Client: The target is a DUF3006 domain-containing protein from Clostridia: MKYIIDRLEEGLAICETELRKRISVPVSHLPKEVKEGDVLREEEGRFFLDSEETDKRRREMKKKLMDLFE

The starting minibinder is: SKKEEKKLKKLFRPILLEVYRENRKKLKGGKFPSKRQLFNIVQEAKNRFLREARKKGFDEDLAKIVASILKSKLGDLPNESAGMFNVVLEELLQ

Computed backbone of the complex, before any changes:
């Protein structure tokens, strides 16, 4: 399952799942150097940084935003 | 007109970025705005845009239509991912 980090607050990562459910995950349970906007893949309770999906979604979000203004 | 519509869309972008930057500075510890705060930023940008469009002499009815469409579409982006929306806005500010 994929999770997206919305915010990092006081040792917690506030994430959303692909189904738009919000969860809080302790940062200590996440890969080091995670930041807001990172996409995580969860497998058997472990979280991995999905760099390719993170970069893809960032480019797509930027394109959507820029297209609004032409 | 389509030409006036394009000018209005181009006017909105710097206003959104300015409002975002102002609200970003109010947050302590380098925190990103929450999803709710992002919706408020978009609404504030809409309000400021309408005032600026009036000052510049744009058709007010057209400006209201453009603002409504842009606010709606911009609201969809934080719903997809507030974290990613913040990252992209930060990138555009640089």
């Amino acid at each position: 399952m994929k999770y997206i980090i919305d915010r990092l607050e006081e040792g917690l990562a506030i994430c959303e799942t692909e189904l738009r459910k919000r969860i809080s995950v302790p940062v200590s349970h996440l890969p080091k150097e995670v930041k807001e906007g990172d996409v995580l893949r969860e497998e058997e309770g472990r979280f991995f940084l999905d760099s390719e999906e993170t970069d893809k979604r960032r480019r797509e979000m930027k394109k959507k935003l820029m297209d609004l203004f032409e | 007109s389509k030409k006036e519509e394009k000018k209005l869309k181009k006017l909105f972008r710097p206003i959104l970025l300015e409002v975002y930057r102002e609200n970003r500075k109010k947050l302590k510890g380098g925190k990103f705005p929450s999803k709710r705060q992002l919706f408020n930023i978009v609404q504030e940008a809409k309000n400021r845009f309408l005032r600026e469009a009036r000052k510049k002499g744009f058709d007010e009815d057209l400006a209201k239509i453009v603002a409504s469409i842009l606010k709606s579409k911009l609201g969809d982006l934080p719903n997809e991912s507030a974290g990613m929306f913040n990252v992209v806005l930060e990138e555009l500010l640089q």

Consultant: All structures and binding effects here are computed, not measured, and may be mistaken.

Client: What happens with Arg13 to Ala, in the binder's first helix?

Consultant: Computed binding is essentially unchanged, so the start remains the running best. Arg13 lies against the target's Met66 and Phe69, while alanine reaches only Phe69. New contacts elsewhere, including binder Leu74 with that phenylalanine, may compensate.

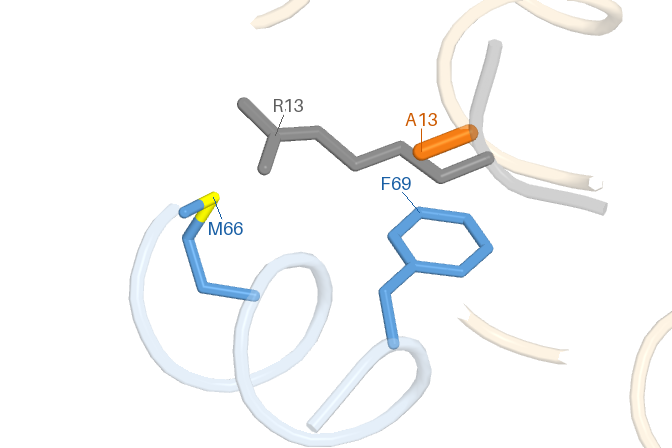
Arg13 to Ala beside Met66 and Phe69, with the old side chain gray, the new one orange and target residues blue. Each close-up shows one of several predicted models, with close polar atoms joined by dashes; the description keeps to bonds found in a majority of the models.

Client: And Leu74 to Val in the third helix, with Ser81 to Thr in the following loop?

Consultant: The pair scores below the running best. Position 74 still touches the target's Leu68, and position 81 its Ile4, but binder Lys9 and Leu92 lose their hold on the target's helix. Two branched side chains may shift the fit, though neither can be blamed individually.

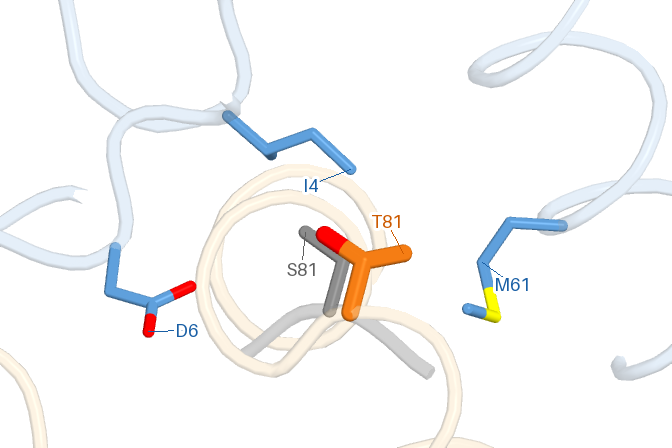
Ser81 to Thr, with the target's Ile4, Asp6 and Met61.

Client: What about Met84 to Ser plus Val88 to Asp, in the fourth helix?

Consultant: The modelled interaction gets much weaker, and no reliable bound arrangement emerges. Originally Met84 nestles among the target's Gly37, Arg57, Arg58 and Met61, while Val88 meets Met61 and Lys62. A small polar group and a charge probably suit this greasy patch poorly, but their effects cannot be separated.

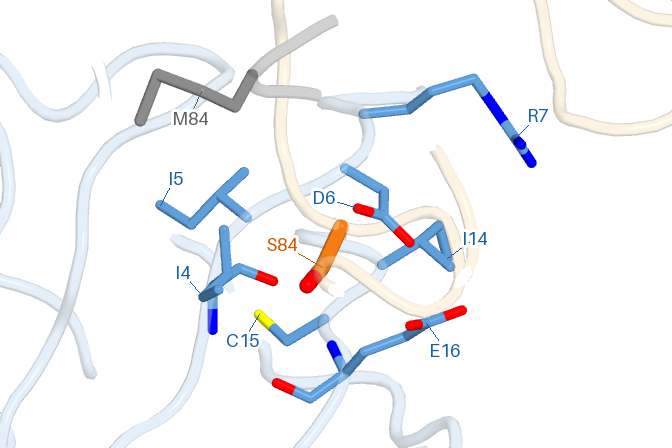
Met84 to Ser, overlaid on the earlier design's pose, with target residues including Ile4, Asp6 and Glu16.

Client: How do Lys35 to Pro, in the second helix, and Asn79 to Ser, in the third, fare?

Consultant: Together they are computed to be unfavorable. Lys35 gives up a salt bridge with the target's Glu16, and proline only grazes its Arg7 and Arg22. Serine loses Asn79's faint contact with target Glu16 and Arg20. The missing charge pair could matter, as could proline's strain on a helix.

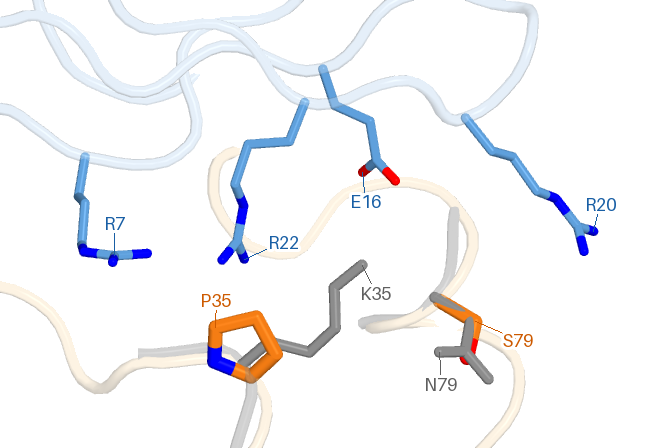
Lys35 to Pro and Asn79 to Ser, with the target's Arg7, Glu16, Arg20 and Arg22.

Client: Take Lys9 to Arg, in the first helix, with Ser34 to Ala, in a loop.

Consultant: That scores about level with the running best and is not kept. Arginine preserves lysine's contact with the target's Phe69 and adds a hydrogen bond to its Glu70 backbone, but binder Phe12 slips off Phe69, perhaps cancelling the gain. Position 34 merely brushes target Arg7 either way.

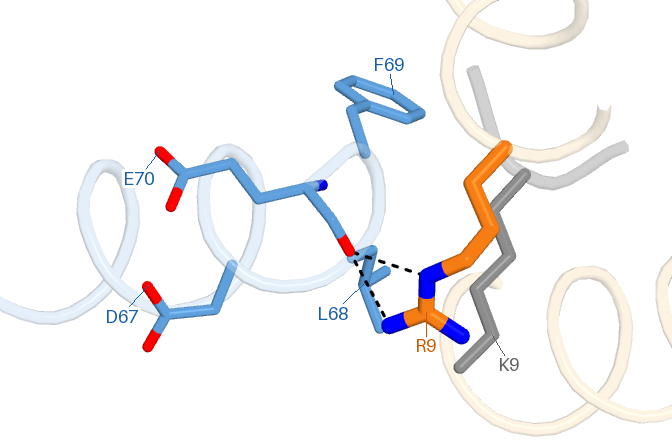
Lys9 to Arg, with the target's Asp67, Leu68, Phe69 and Glu70.

Client: What does Phe85 to Tyr do in the fourth helix?

Consultant: Computed binding goes down. The ring stays on the target's Met61 and now reaches Leu65 too, while binder Leu92 leaves Leu65 and binder Glu91 loses its salt bridge to target Lys62. One possible reason is that the added hydroxyl sits uncomfortably among nonpolar side chains.

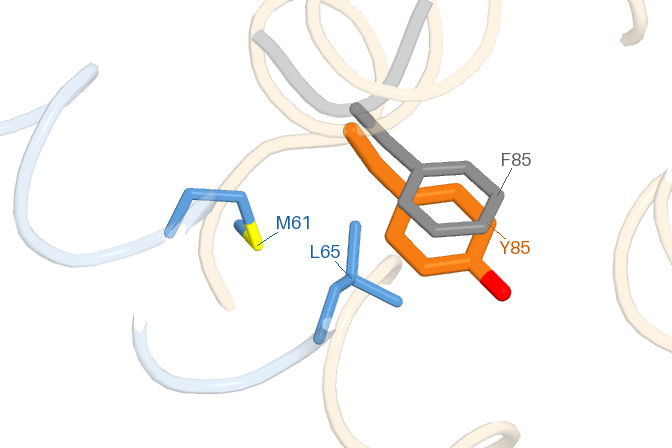
Phe85 to Tyr, with the target's Met61 and Leu65.

Client: And Leu74 to Lys on its own?

Consultant: This replacement is computed to be strongly unfavorable. Leucine rests against the target's Leu68, whereas with lysine the prediction cannot settle on a placement for the binder. Burying a charge against that hydrophobic surface is likely costly.

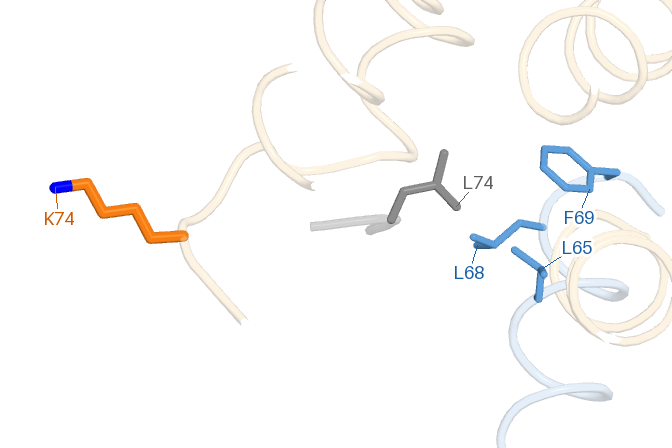
Leu74 to Lys, overlaid on the earlier design's pose, with the target's Leu65, Leu68 and Phe69.

Client: How about Leu77 to Tyr, further along the third helix?

Consultant: The modelled interaction holds about steady, leaving the running best as it is. Tyrosine covers the same target residues as leucine: Met61, Lys64 and Leu65. The site seems to accommodate a ring, although binder Glu80 loses its salt bridge with Lys64.

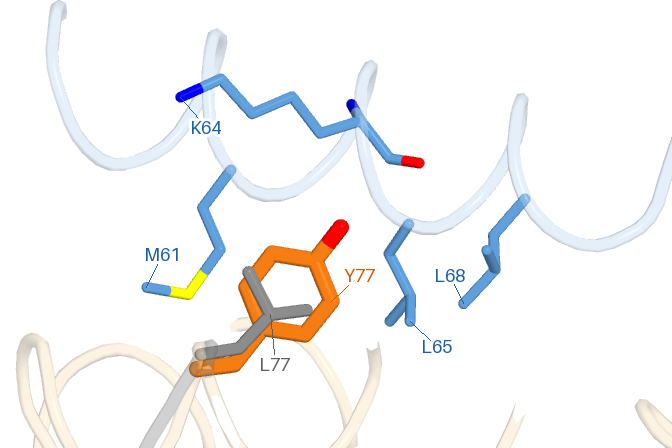
Leu77 to Tyr, with the target's Met61, Lys64, Leu65 and Leu68.

Client: What comes of Lys35 to Tyr?

Consultant: It scores below the running best. The salt bridge to the target's Glu16 disappears, and tyrosine finds no lasting partner. As with the proline variant, binder Glu91 also parts from target Lys62, so the cost may extend beyond one charge pair.

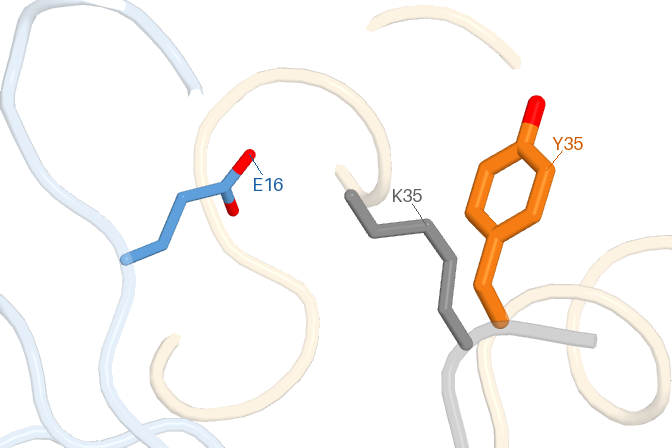
Lys35 to Tyr, with the target's Glu16.

Client: And Lys9 to Leu?

Consultant: The modelled interaction gets weaker. Lysine lies along the target's Phe69, but leucine only skims Leu68 and Phe69. Since the arginine variant keeps that packing, this position may need length and positive charge near the target's acidic end more than extra hydrophobicity.

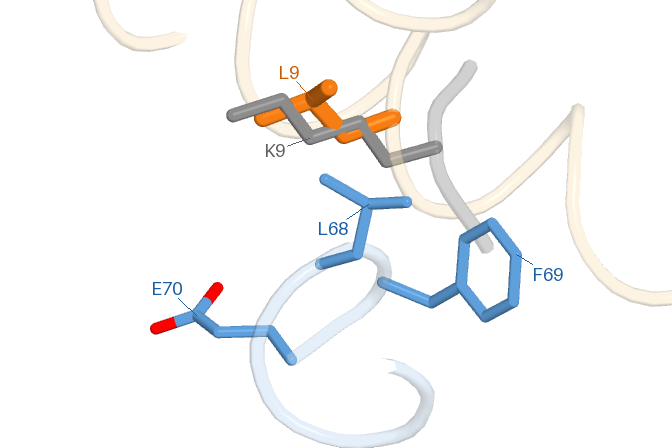
Lys9 to Leu, with the target's Leu68, Phe69 and Glu70.

Client: What is the result for Leu77 to Asn?

Consultant: It is computed to be unfavorable. Asparagine retains the target's Met61 but lets go of Lys64 and Leu65. Leucine and tyrosine both span that patch, which suggests it needs a sizeable nonpolar surface that a short amide cannot supply.

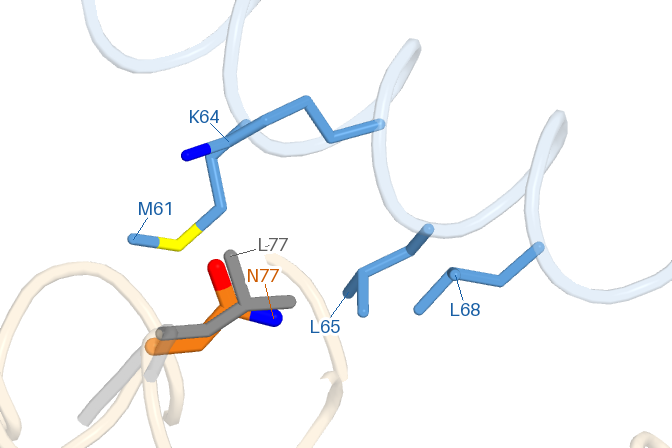
Leu77 to Asn, with the target's Met61, Lys64, Leu65 and Leu68.

Client: Where does Arg13 to Asp land?

Consultant: Below the running best in computed binding. Aspartate keeps the target's Phe69 and loses Met66, and binder Lys9 also comes away from Phe69. Alanine loses Met66 without penalty, so the likelier problem is negative charge beside a hydrophobic patch with acidic neighbors.

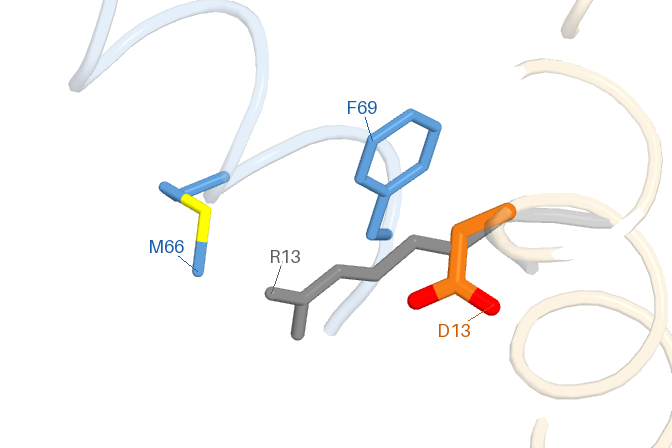
Arg13 to Asp, with the target's Met66 and Phe69.

Client: What about Lys10 to Gln with Arg13 to Leu, both in the first helix?

Consultant: Computed binding goes up, and the pair becomes the running best. Leucine contacts the target's Met66 and Phe69, as arginine does, while position 10 stays at the fringe of Phe69. Binder Leu70 and Leu74 now close on that ring too. A tighter hydrophobic cluster is plausible, but neither replacement is tested alone.

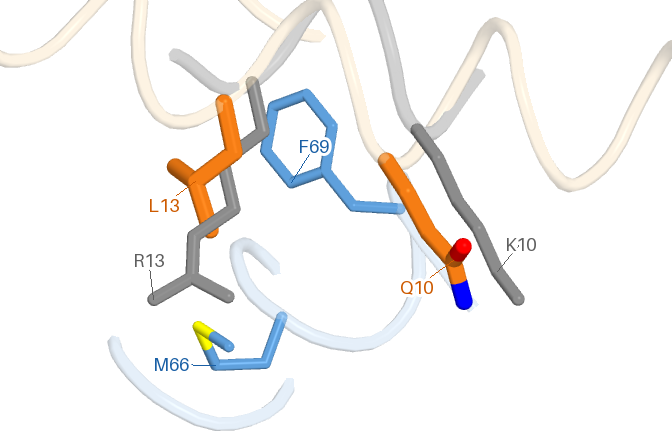
Arg13 to Leu and Lys10 to Gln, with the target's Met66 and Phe69.

Client: On that design, what does Gly83 to Ile do in the fourth helix?

Consultant: The modelled interaction gets stronger, so it is carried forward. Glycine offers a backbone hydrogen bond to the target's Asp6, whereas isoleucine packs against Ile4 and Asp6, apparently filling space beside that strand. Binder Lys31 gains a salt bridge with target Glu9, while binder Lys35 loses its bridge to Glu16, which therefore seems dispensable here.

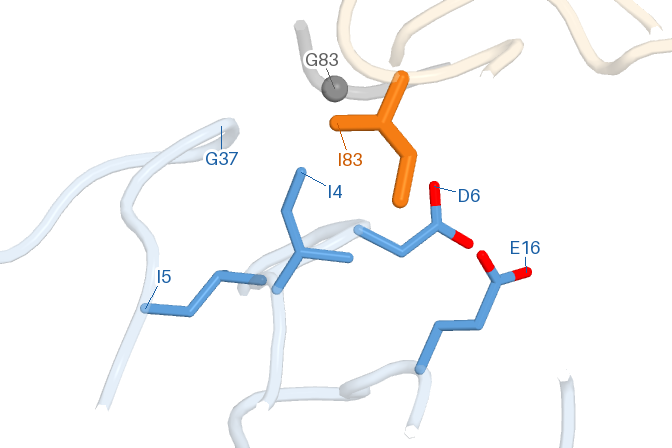
Gly83 to Ile, with the target's Ile4, Ile5, Asp6, Glu16 and Gly37.

Client: And adding Leu92 to Ile, near the end of that helix?

Consultant: It scores above the running best and takes its place. Leucine sits against the target's Met66, while isoleucine only lightly touches Lys62, Leu65 and Met66. Binder Ile83 gains target Glu36, but the new Lys31 bridge vanishes. These contacts do not explain the improvement.

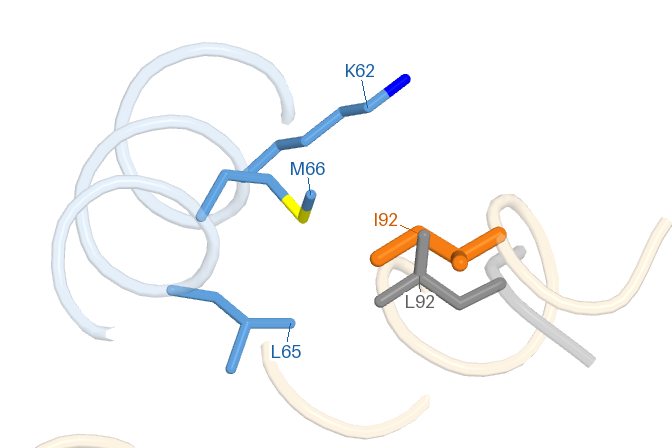
Leu92 to Ile, with the target's Lys62, Leu65 and Met66.

Client: What follows from Val87 to Ser, in the same helix?

Consultant: Computed binding goes down sharply, and valine stays. Valine leans on the target's Arg58, which serine hardly reaches. Binder Glu91 trades its salt bridge with Arg58 for one with Lys62, Ile83 leaves target Glu36, and Asn79 loses a backbone hydrogen bond with target Arg20. Valine may brace this whole region against the arginine's nonpolar stem.

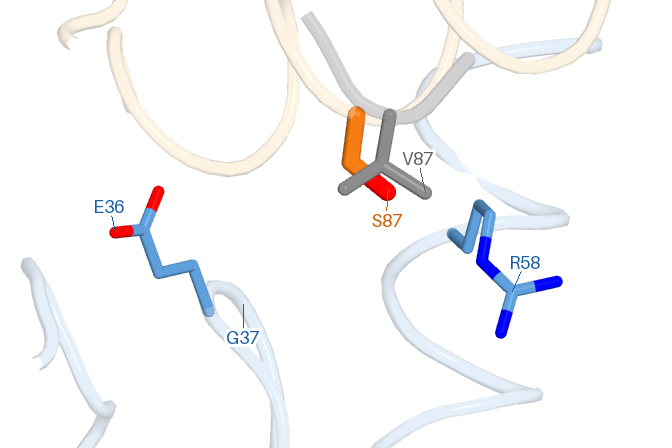
Val87 to Ser, with the target's Glu36, Gly37 and Arg58.

Client: Which design comes out best overall?

Consultant: The one carrying Lys10 to Gln, Arg13 to Leu, Gly83 to Ile and Leu92 to Ile. It scores far above the start, with a confidently predicted interface: SKKEEKKLKQLFLPILLEVYRENRKKLKGGKFPSKRQLFNIVQEAKNRFLREARKKGFDEDLAKIVASILKSKLGDLPNESAIMFNVVLEEILQ

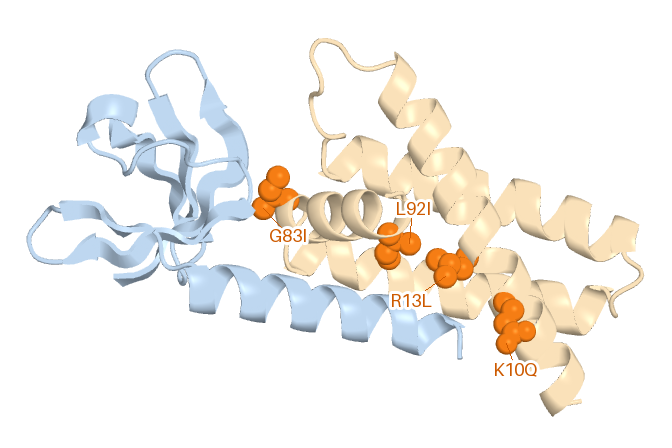
The final complex, with the target pale blue, the binder pale orange and side chains that differ from the start as orange spheres.

Client: So what does this target want from a binder?

Consultant: The predictions favor nonpolar cover along the target's helix from Arg57 to Phe69. Binder Phe12, Leu13, Leu70 and Leu74 gather around its Phe69, with Leu70 and Leu74 also on Leu68. Position 77 suits leucine or tyrosine, spanning the target's Met61, Lys64 and Leu65. Binder Met84, Phe85 and Val88 converge on Met61, Val87 supports Arg58, and Ile83 extends the packing to the target's Ile4 and Asp6. Isoleucine is preferred to leucine at 92, for unclear reasons.

At the edges, the predictions favor a long, positive side chain at binder position 9, and lysine over tyrosine at 35. In the best design, binder Glu80 and Glu91 pair with the target's Lys64 and Arg58.

The modelled results argue against charge at 74, small polar residues at 77 or 87, and serine at 84 combined with aspartate at 88. They also disfavor aspartate at 13, leucine at 9 and an added hydroxyl at 85.